# Nanobody design against a Bacillales (2Fe-2S) ferredoxin domain-containing protein

Target sequence: MDLEGRSDHFLMCHGKSCTRKGAEAVTNVIRETLAERDPAKTVHTTKTWCNGQCKHGPIVILYPKGTWYRSLTPILAKQLVLATLQQQPFFNHRFYRYTKGRFQKENDPKEG

Starting nanobody, numbered sequentially along the chain: QVQLQESGGGLVQPGGSLRLSCAASGSISDILSAGWYRQAPGKQREQVATIDSDGTPYYADSVKGRFTISRDNAKNTVYLQMNSLKPEDTAVYYCNAIWAISPYDESESWGQGTQVTVSS

In silico complex, binder last:
Amino acid sequence: MDLEGRSDHFLMCHGKSCTRKGAEAVTNVIRETLAERDPAKTVHTTKTWCNGQCKHGPIVILYPKGTWYRSLTPILAKQLVLATLQQQPFFNHRFYRYTKGRFQKENDPKEG
Amino acid sequence: QVQLQESGGGLVQPGGSLRLSCAASGSISDILSAGWYRQAPGKQREQVATIDSDGTPYYADSVKGRFTISRDNAKNTVYLQMNSLKPEDTAVYYCNAIWAISPYDESESWGQGTQVTVSS
Repeated sequence: MDLEGRSDHFLMCHGKSCTRKGAEAVTNVIRETLAERDPAKTVHTTKTWCNGQCKHGPIVILYPKGTWYRSLTPILAKQLVLATLQQQPFFNHRFYRYTKGRFQKENDPKEG
Repeated sequence: QVQLQESGGGLVQPGGSLRLSCAASGSISDILSAGWYRQAPGKQREQVATIDSDGTPYYADSVKGRFTISRDNAKNTVYLQMNSLKPEDTAVYYCNAIWAISPYDESESWGQGTQVTVSS
């Protein structure tokens, strides 16, 4: 594996809680979609262990942008891959962004 | 099978408001995510706003503060209130929904689209 020429990297949590909540199906869809739609292999993927957010699983992190996605399903994961390949932001189920040198949580819809 | 029907599009002046509705019909178990995408001529379809099963909304930066997504679970309908509309909001708006068929299976539906045109 060579990281040169890669623009994006999905870190896919396979801790116990994420696995119980369906991380394998999410990973399979991400990898299958990339195999079909990313012939230049610009996007890398890695299974990781627990990242401290397992109650919100399945968790996927888009590196180096630093965006974190919670409660992914196979269809949401496919949408995330397609948006990433189009260089478009994906915000559905995003719960952290990395901006201006720090992580920023998405706003709670009930905050006044 | 779930079908989505959008309504509420139209022609509006800059600064005006529209409210889009997306009604889901057919066999529905649980909606996991629902929302709105838009596509202008010659551009890629982009997310506008979505709402998850917890009721948490998500917005594109370009519409934050101007658009509000909400959901009426009794009517299986998702609404997009669009205020302070700008010419760059001109697009066909599509409703999207992801729902659980079972604990291990899910499906996706798209509406046919409704045109929103913002021009003086």

All structures and binding effects described here are computed predictions, not measurements.

## CDR2 and its neighbours

My guess from the prediction is that changing binder Thr50 to Ser greatly weakens binding. Thr50 hydrogen-bonds to target Asn92 and packs against it. Serine keeps the hydroxyl but lacks the methyl group, which may supply needed packing, although the mutant has no reliable pose to confirm this.

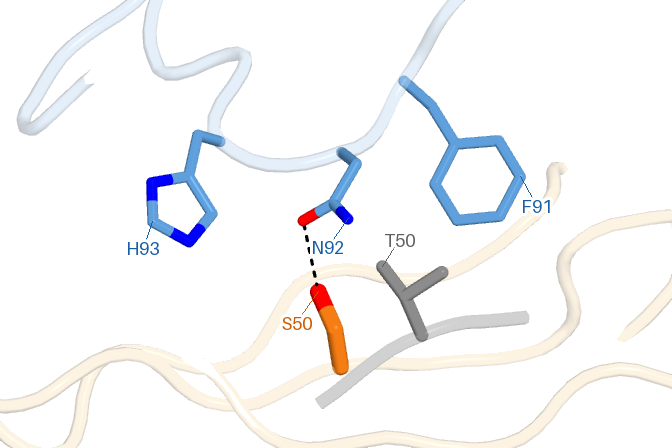
Thr50 to Ser near target Phe91, Asn92 and His93, with the old side chain gray, the new one orange and target residues blue. In every panel, a dashed line is a polar contact in that particular model; the text goes by what most predictions agree on, which may be fewer bonds.

The next mutant combines Thr50 to Met, Thr56 to Tyr and Glu106 to Val, and its predicted binding is far weaker than that of the running best, still the starting design. Methionine lacks the hydroxyl that bonds to target Asn92, and valine cannot replace the glutamate's hydrogen bonds to target Thr73 and the Ile75 backbone. Binder Thr56 only grazes target Arg70. Without a dependable pose, no single edit can be blamed.

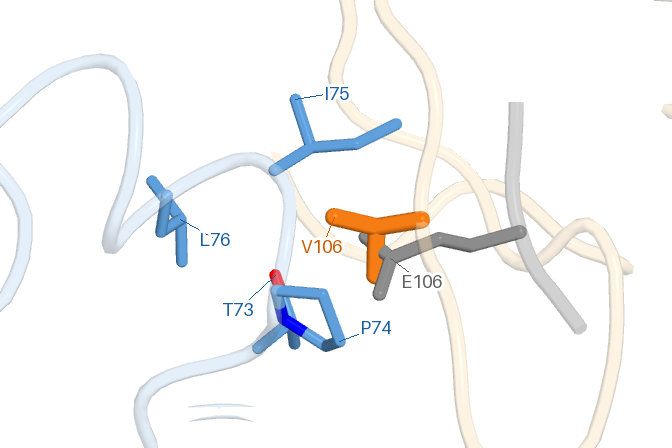
Glu106 to Val, overlaid on the earlier pose, with target Thr73 through Leu76.

With Gly55 to His, Tyr58 to Ile and Glu108 to Phe, the binder's modelled affinity falls sharply. Gly55 has no steady contact, but Tyr58 hydrogen-bonds to target Arg70 and lies against Phe91, His93 and Arg94, while Glu108 bonds to target Gln79. The mutant cannot be placed reliably, perhaps because two hydrogen-bonding side chains become nonpolar.

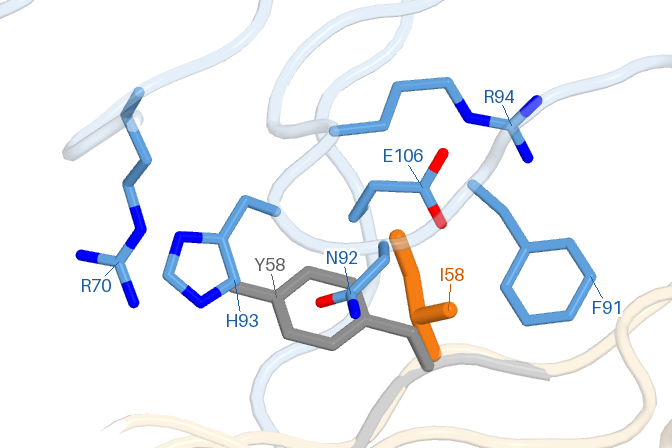
Tyr58 to Ile, overlaid on the earlier pose, with target Arg70, Phe91, His93 and Arg94.

As a result of Ser33 to Pro, Asp54 to Glu and Ser107 to Asn, predicted affinity is lost. Proline removes the hydroxyl that bonds to target Asn92, and the longer glutamate may fit the salt bridge to target Arg70 less well. Binder Ser107 only brushes target Ile75. The new contacts are too uncertain to separate these effects.

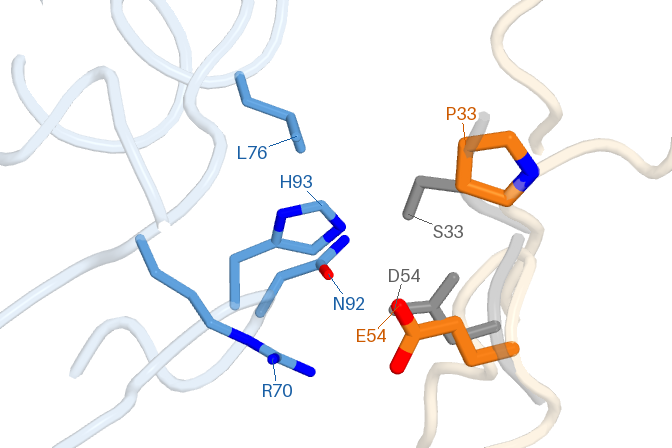
Ser33 to Pro and Asp54 to Glu with target Arg70, Leu76, Asn92 and His93.

## CDR3 and the polar contacts of CDR1 and CDR2

Were the binder to take on Tyr104 to Pro, the expected result would be an improvement in binding. Neither residue touches the target steadily, so direct contacts do not explain the gain, though proline may stiffen CDR3 in a useful shape. Elsewhere, binder Leu32 now packs against target Thr73, binder Gln47 against target Asn92, and binder Ser33 moves its hydrogen bond from Asn92 to target His93. Pro104 is carried forward.

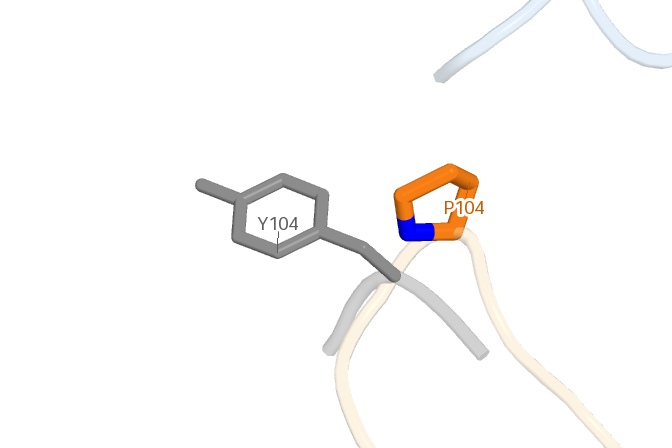
Tyr104 to Pro, with no target residue close enough to draw.

I expect Tyr58 to Lys, Ile98 to Val and Glu106 to Asp together to weaken binding greatly. They remove the ring lying against target His93 and Arg94 and shorten two side chains that reach target Ile75. Disturbing both patches at once may be too much, but no trustworthy pose emerges to show it.

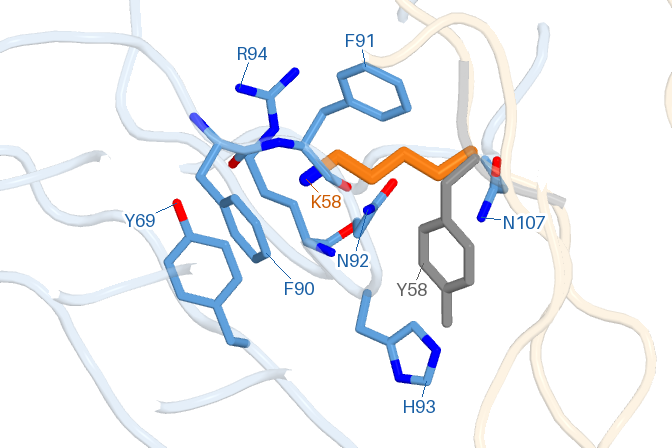
Tyr58 to Lys, overlaid on the earlier pose, with target Phe90 through Arg94.

For the mutant with Ser33 to Asp, Thr56 to Gly and Glu106 to Ser, computed binding is far weaker than that of the running best. The original residues hydrogen-bond to target His93, Arg70 and Thr73, respectively. Glycine has no side chain to offer, and serine may be too short at 106, though the mutant's placement is unresolved.

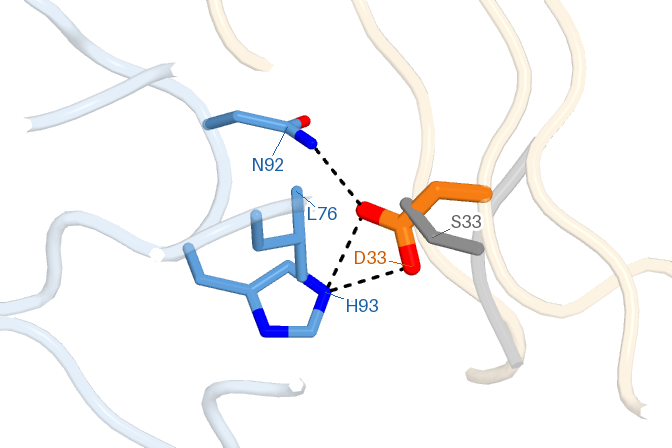
Ser33 to Asp with target Leu76, Asn92 and His93.

With Tyr59 to Arg, Ile98 to Phe and Glu108 to Thr, predicted affinity falls. Position 59 stays peripheral, and Phe98 keeps the packing against target Ile75 and Leu76 while also reaching Gln79. The shorter Thr108, however, loses the hydrogen bond to Gln79 and hardly meets Ile75. Binder Thr50 also loses its bond to target Asn92, and new CDR1 contacts apparently do not compensate.

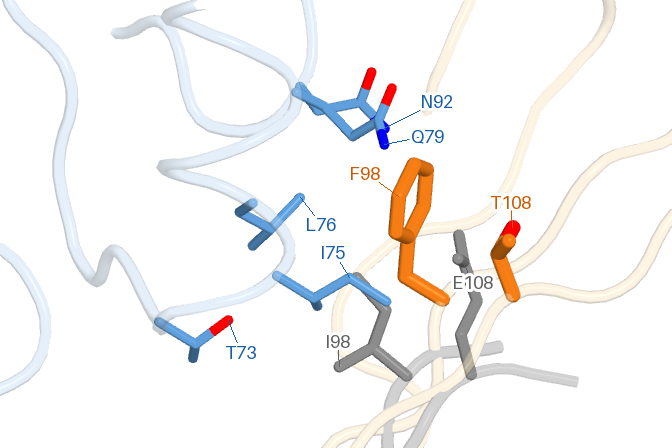
Ile98 to Phe and Glu108 to Thr with target Ile75, Leu76 and Gln79.

As a result of Ser33 to Asn, Thr50 to Ser and Glu106 to Asp, modelled affinity is gained. Asn33, whose amide can both donate and accept hydrogen bonds, engages target Asn92 as well as His93. Asp106 keeps the bonds to target Thr73 and the Ile75 backbone and adds packing against Thr73. Ser50 still bonds to Asn92 but no longer packs against it. Since Ser50 alone does badly in the starting design, its effect seems to depend on its surroundings. All three edits join the running best.

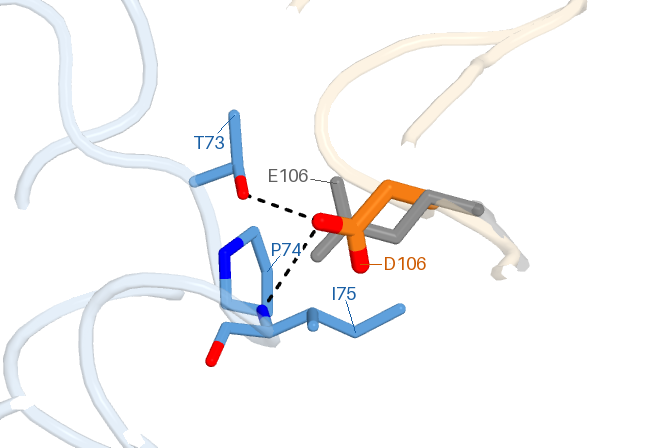
Glu106 to Asp with target Thr73, Pro74 and Ile75.

## Around target Arg70 and Ile75

Were the binder to take on Asp52 to Gln, Tyr59 to Phe and Ile98 to Gln, the predicted result would be a large loss of binding. Gln52 lacks the charge for the salt bridge to target Arg70, and Gln98 puts a polar amide where isoleucine meets hydrophobic target Ile75 and Leu76. Tyr59 only skims target Phe91, so the other edits are likelier causes, though no clear pose is found.

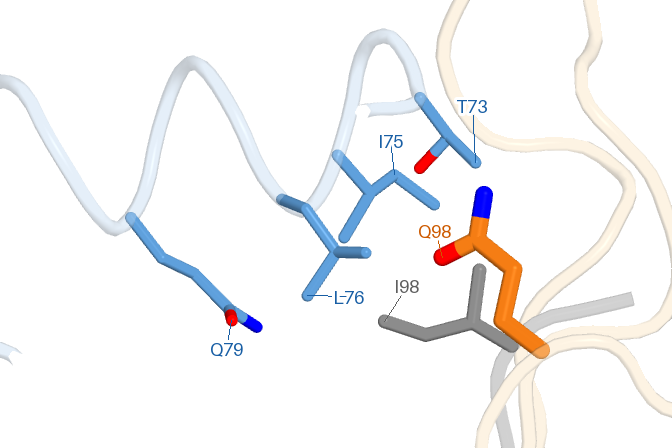
Ile98 to Gln, overlaid on the earlier pose, with target Ile75, Leu76 and Gln79.

My reading of the prediction is that Tyr58 to Lys, Ile98 to Val and Asp105 to Tyr together strengthen binding. Lys58 gives up the hydrogen bond to target Arg70 and lays its long chain against the target's Phe91, Arg94 and Glu106. Val98 still meets target Ile75 and Leu76, and Tyr105 rests on target Pro74, where aspartate had no steady contact. The first two edits also occur in an earlier losing mutant, which points toward Tyr105 without isolating it. All three are kept.

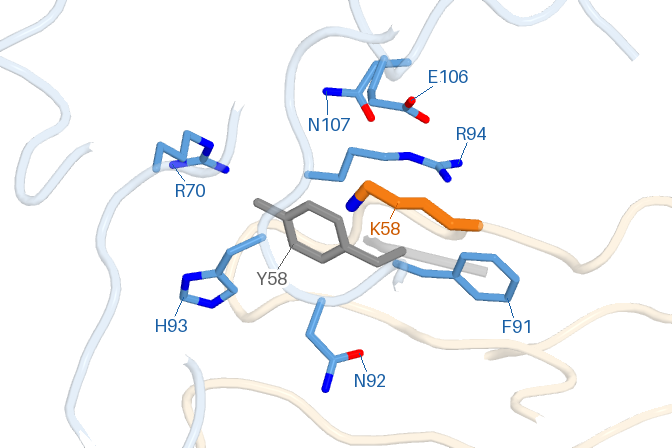
Tyr58 to Lys with target Arg70, Phe91, Arg94 and Glu106.

For the Thr56 to Arg mutant, predicted binding is about on par with that of the running best. Threonine only grazes target Asn107, whereas arginine brings a positive charge near target Arg70, and binder Asp54 loses its salt bridge there. These contacts do not explain why the outcome is level. Thr56 stays.

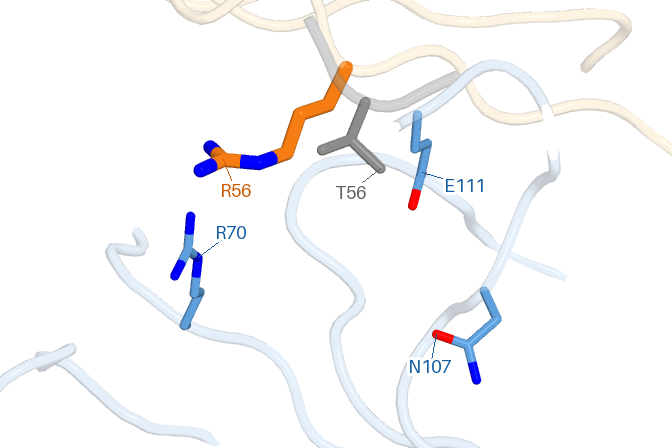
Thr56 to Arg with target Arg70, Asn107 and Glu111.

## CDR1 and the CDR3 contacts from target Thr73 to Gln79

With Leu32 to Val, Tyr59 to Phe and Asn96 to Arg, computed affinity falls steeply. Leu32 bonds to target His93 through its backbone, which valine could in principle also do, and Tyr59 is marginal. Asn96 hydrogen-bonds to target Gln79, where a much longer arginine may not fit, but the complex is too uncertain to tell.

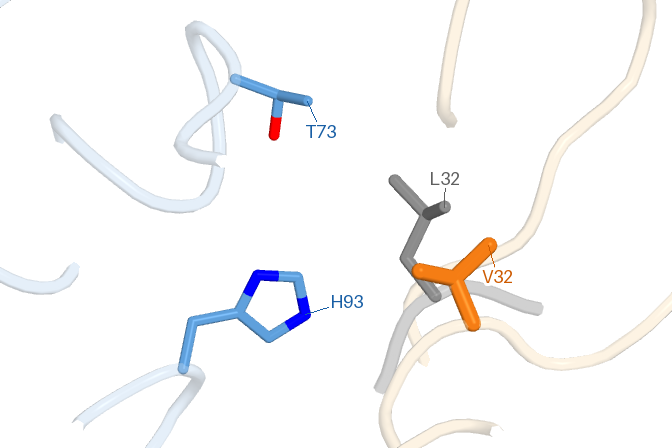
Leu32 to Val, overlaid on the earlier pose, with target Thr73 and His93.

As a result of Asn33 to Pro, Tyr105 to Ser and Asp106 to Ser, much predicted affinity is lost. The edits remove the amide that bonds to target Asn92, the ring on target Pro74 and the carboxylate at target Thr73. Any of these could contribute, and no convincing pose remains.

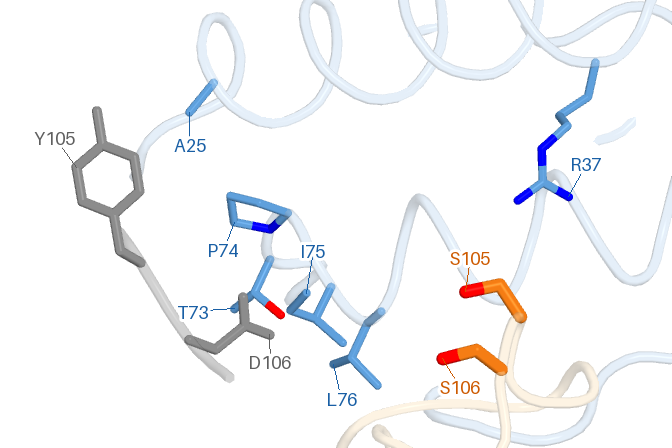
Asp106 to Ser and Tyr105 to Ser, overlaid on the earlier pose, with target Thr73 through Leu76.

Were the binder to take on Thr56 to Asn, Ile101 to Val and Asp106 to Ser, the expected result would be a large loss of binding. Of the three, only Asp106 has firm contacts. It meets the backbone of target Ile75 near the start of a helix, where exposed NH groups typically favor a carboxylate. Its removal is the likeliest cause, though the new contacts are unknown.

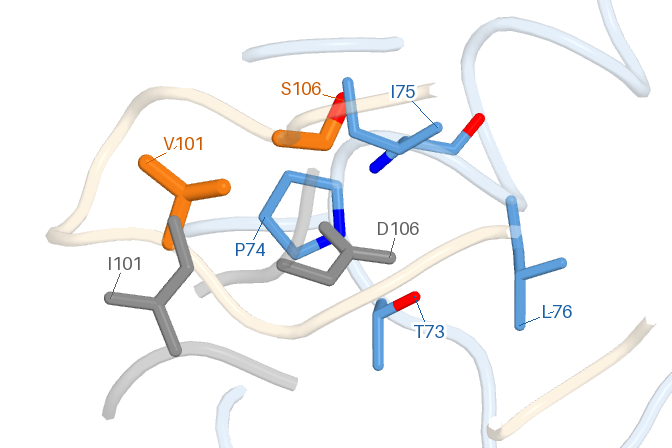
Asp106 to Ser and Ile101 to Val, overlaid on the earlier pose, with target Thr73 through Leu76.

I expect Tyr105 to Glu to weaken binding. Tyrosine packs against target Pro74, whereas glutamate finds no steady partner, and binder Pro104 loses its contact with target Gly22. Aromatic rings stack well on proline, and this single edit suggests that the pairing matters here.

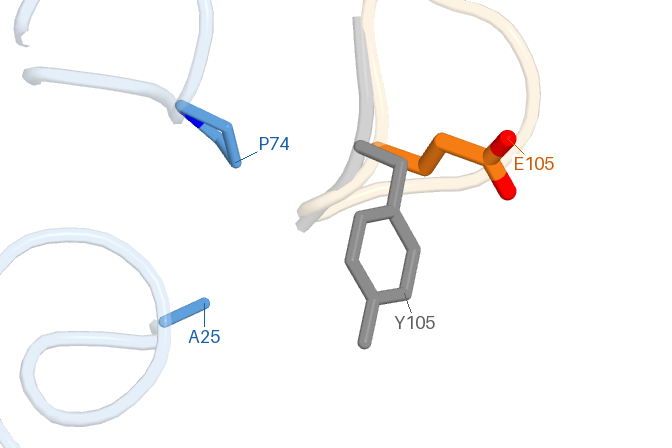
Tyr105 to Glu with target Ala25 and Pro74.

The mutant assessed next carries Asp54 to Glu, Val98 to Ile and Asp106 to Ser, and its modelled binding is far weaker than that of the running best. Isoleucine fits against target Ile75 and Leu76 in earlier designs. With no settled pose, suspicion falls on the lost carboxylate at target Thr73 or the lengthened one at target Arg70.

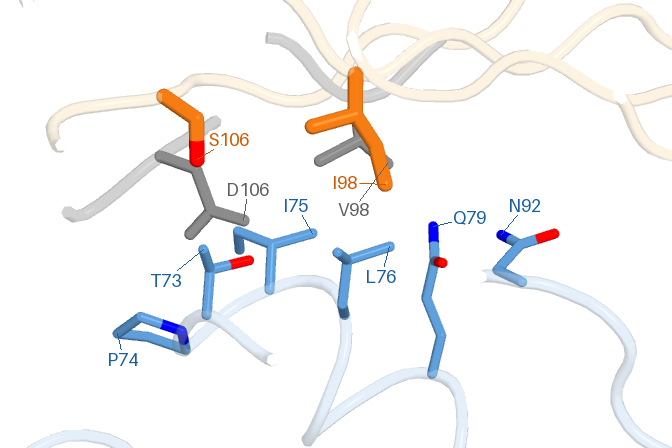
Asp106 to Ser and Val98 to Ile, overlaid on the earlier pose, with target Thr73 through Leu76.

With Tyr105 to Leu, Asp106 to Val and Glu108 to Arg, predicted affinity drops greatly. CDR3 loses the ring on target Pro74 and both acids that bond to target Thr73, Ile75 and Gln79. This probably undoes its hold on the helix, although the mutant cannot be positioned with confidence.

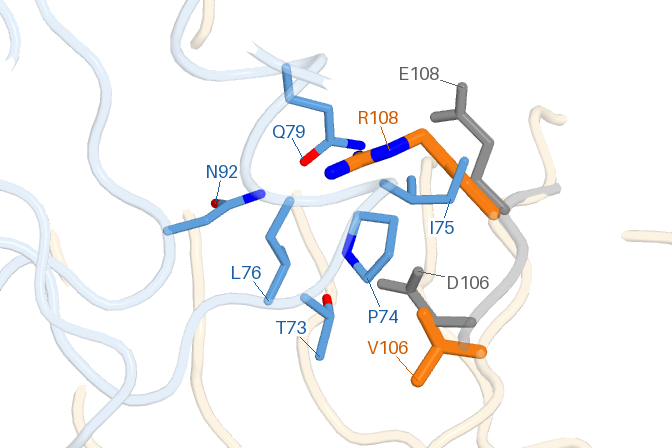
Asp106 to Val and Glu108 to Arg, overlaid on the earlier pose, with target Thr73, Ile75 and Gln79.

## The whole interface

The overall best design carries Asn33, Ser50, Lys58, Val98, Pro104, Tyr105 and Asp106. It is predicted to bind far better than the start, with a confidently modelled interface.

Final sequence: QVQLQESGGGLVQPGGSLRLSCAASGSISDILNAGWYRQAPGKQREQVASIDSDGTPKYADSVKGRFTISRDNAKNTVYLQMNSLKPEDTAVYYCNAVWAISPPYDSESWGQGTQVTVSS

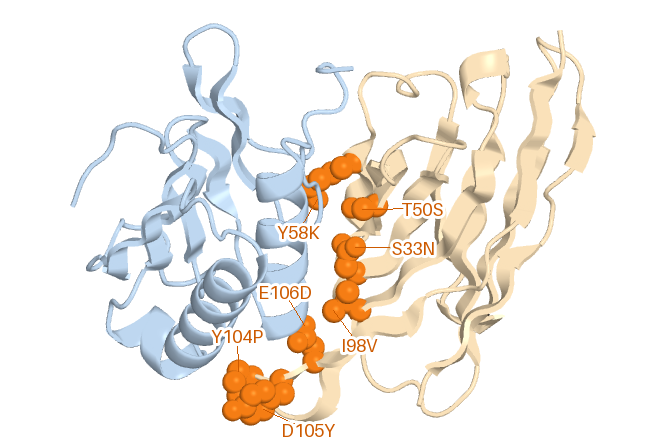
The final complex, with the target pale blue, the binder pale orange and side chains that differ from the start as orange spheres.

Along the target stretch from Thr73 to Gln79, the predictions favor an acid at binder position 106, a hydrophobic side chain such as valine at 98, tyrosine at 105 and proline at 104. Binder Asn96 and Glu108 supply hydrogen bonds to target Gln79.

At the target loop from Phe91 to Arg94, they favor small hydrogen-bonding residues at binder positions 33 and 50, supported by framework Gln47, and a side chain long enough to pack at 58. Binder Asp54 pairs with target Arg70, although one mutant loses that bridge at no clear cost.

The predictions disfavor glutamate at 105 and every mutant with serine or valine at 106, proline at 33, glutamine at 98 or a replacement for Glu108. Apart from glutamate at 105, these warnings come from combined edits, so they are less certain for any one position.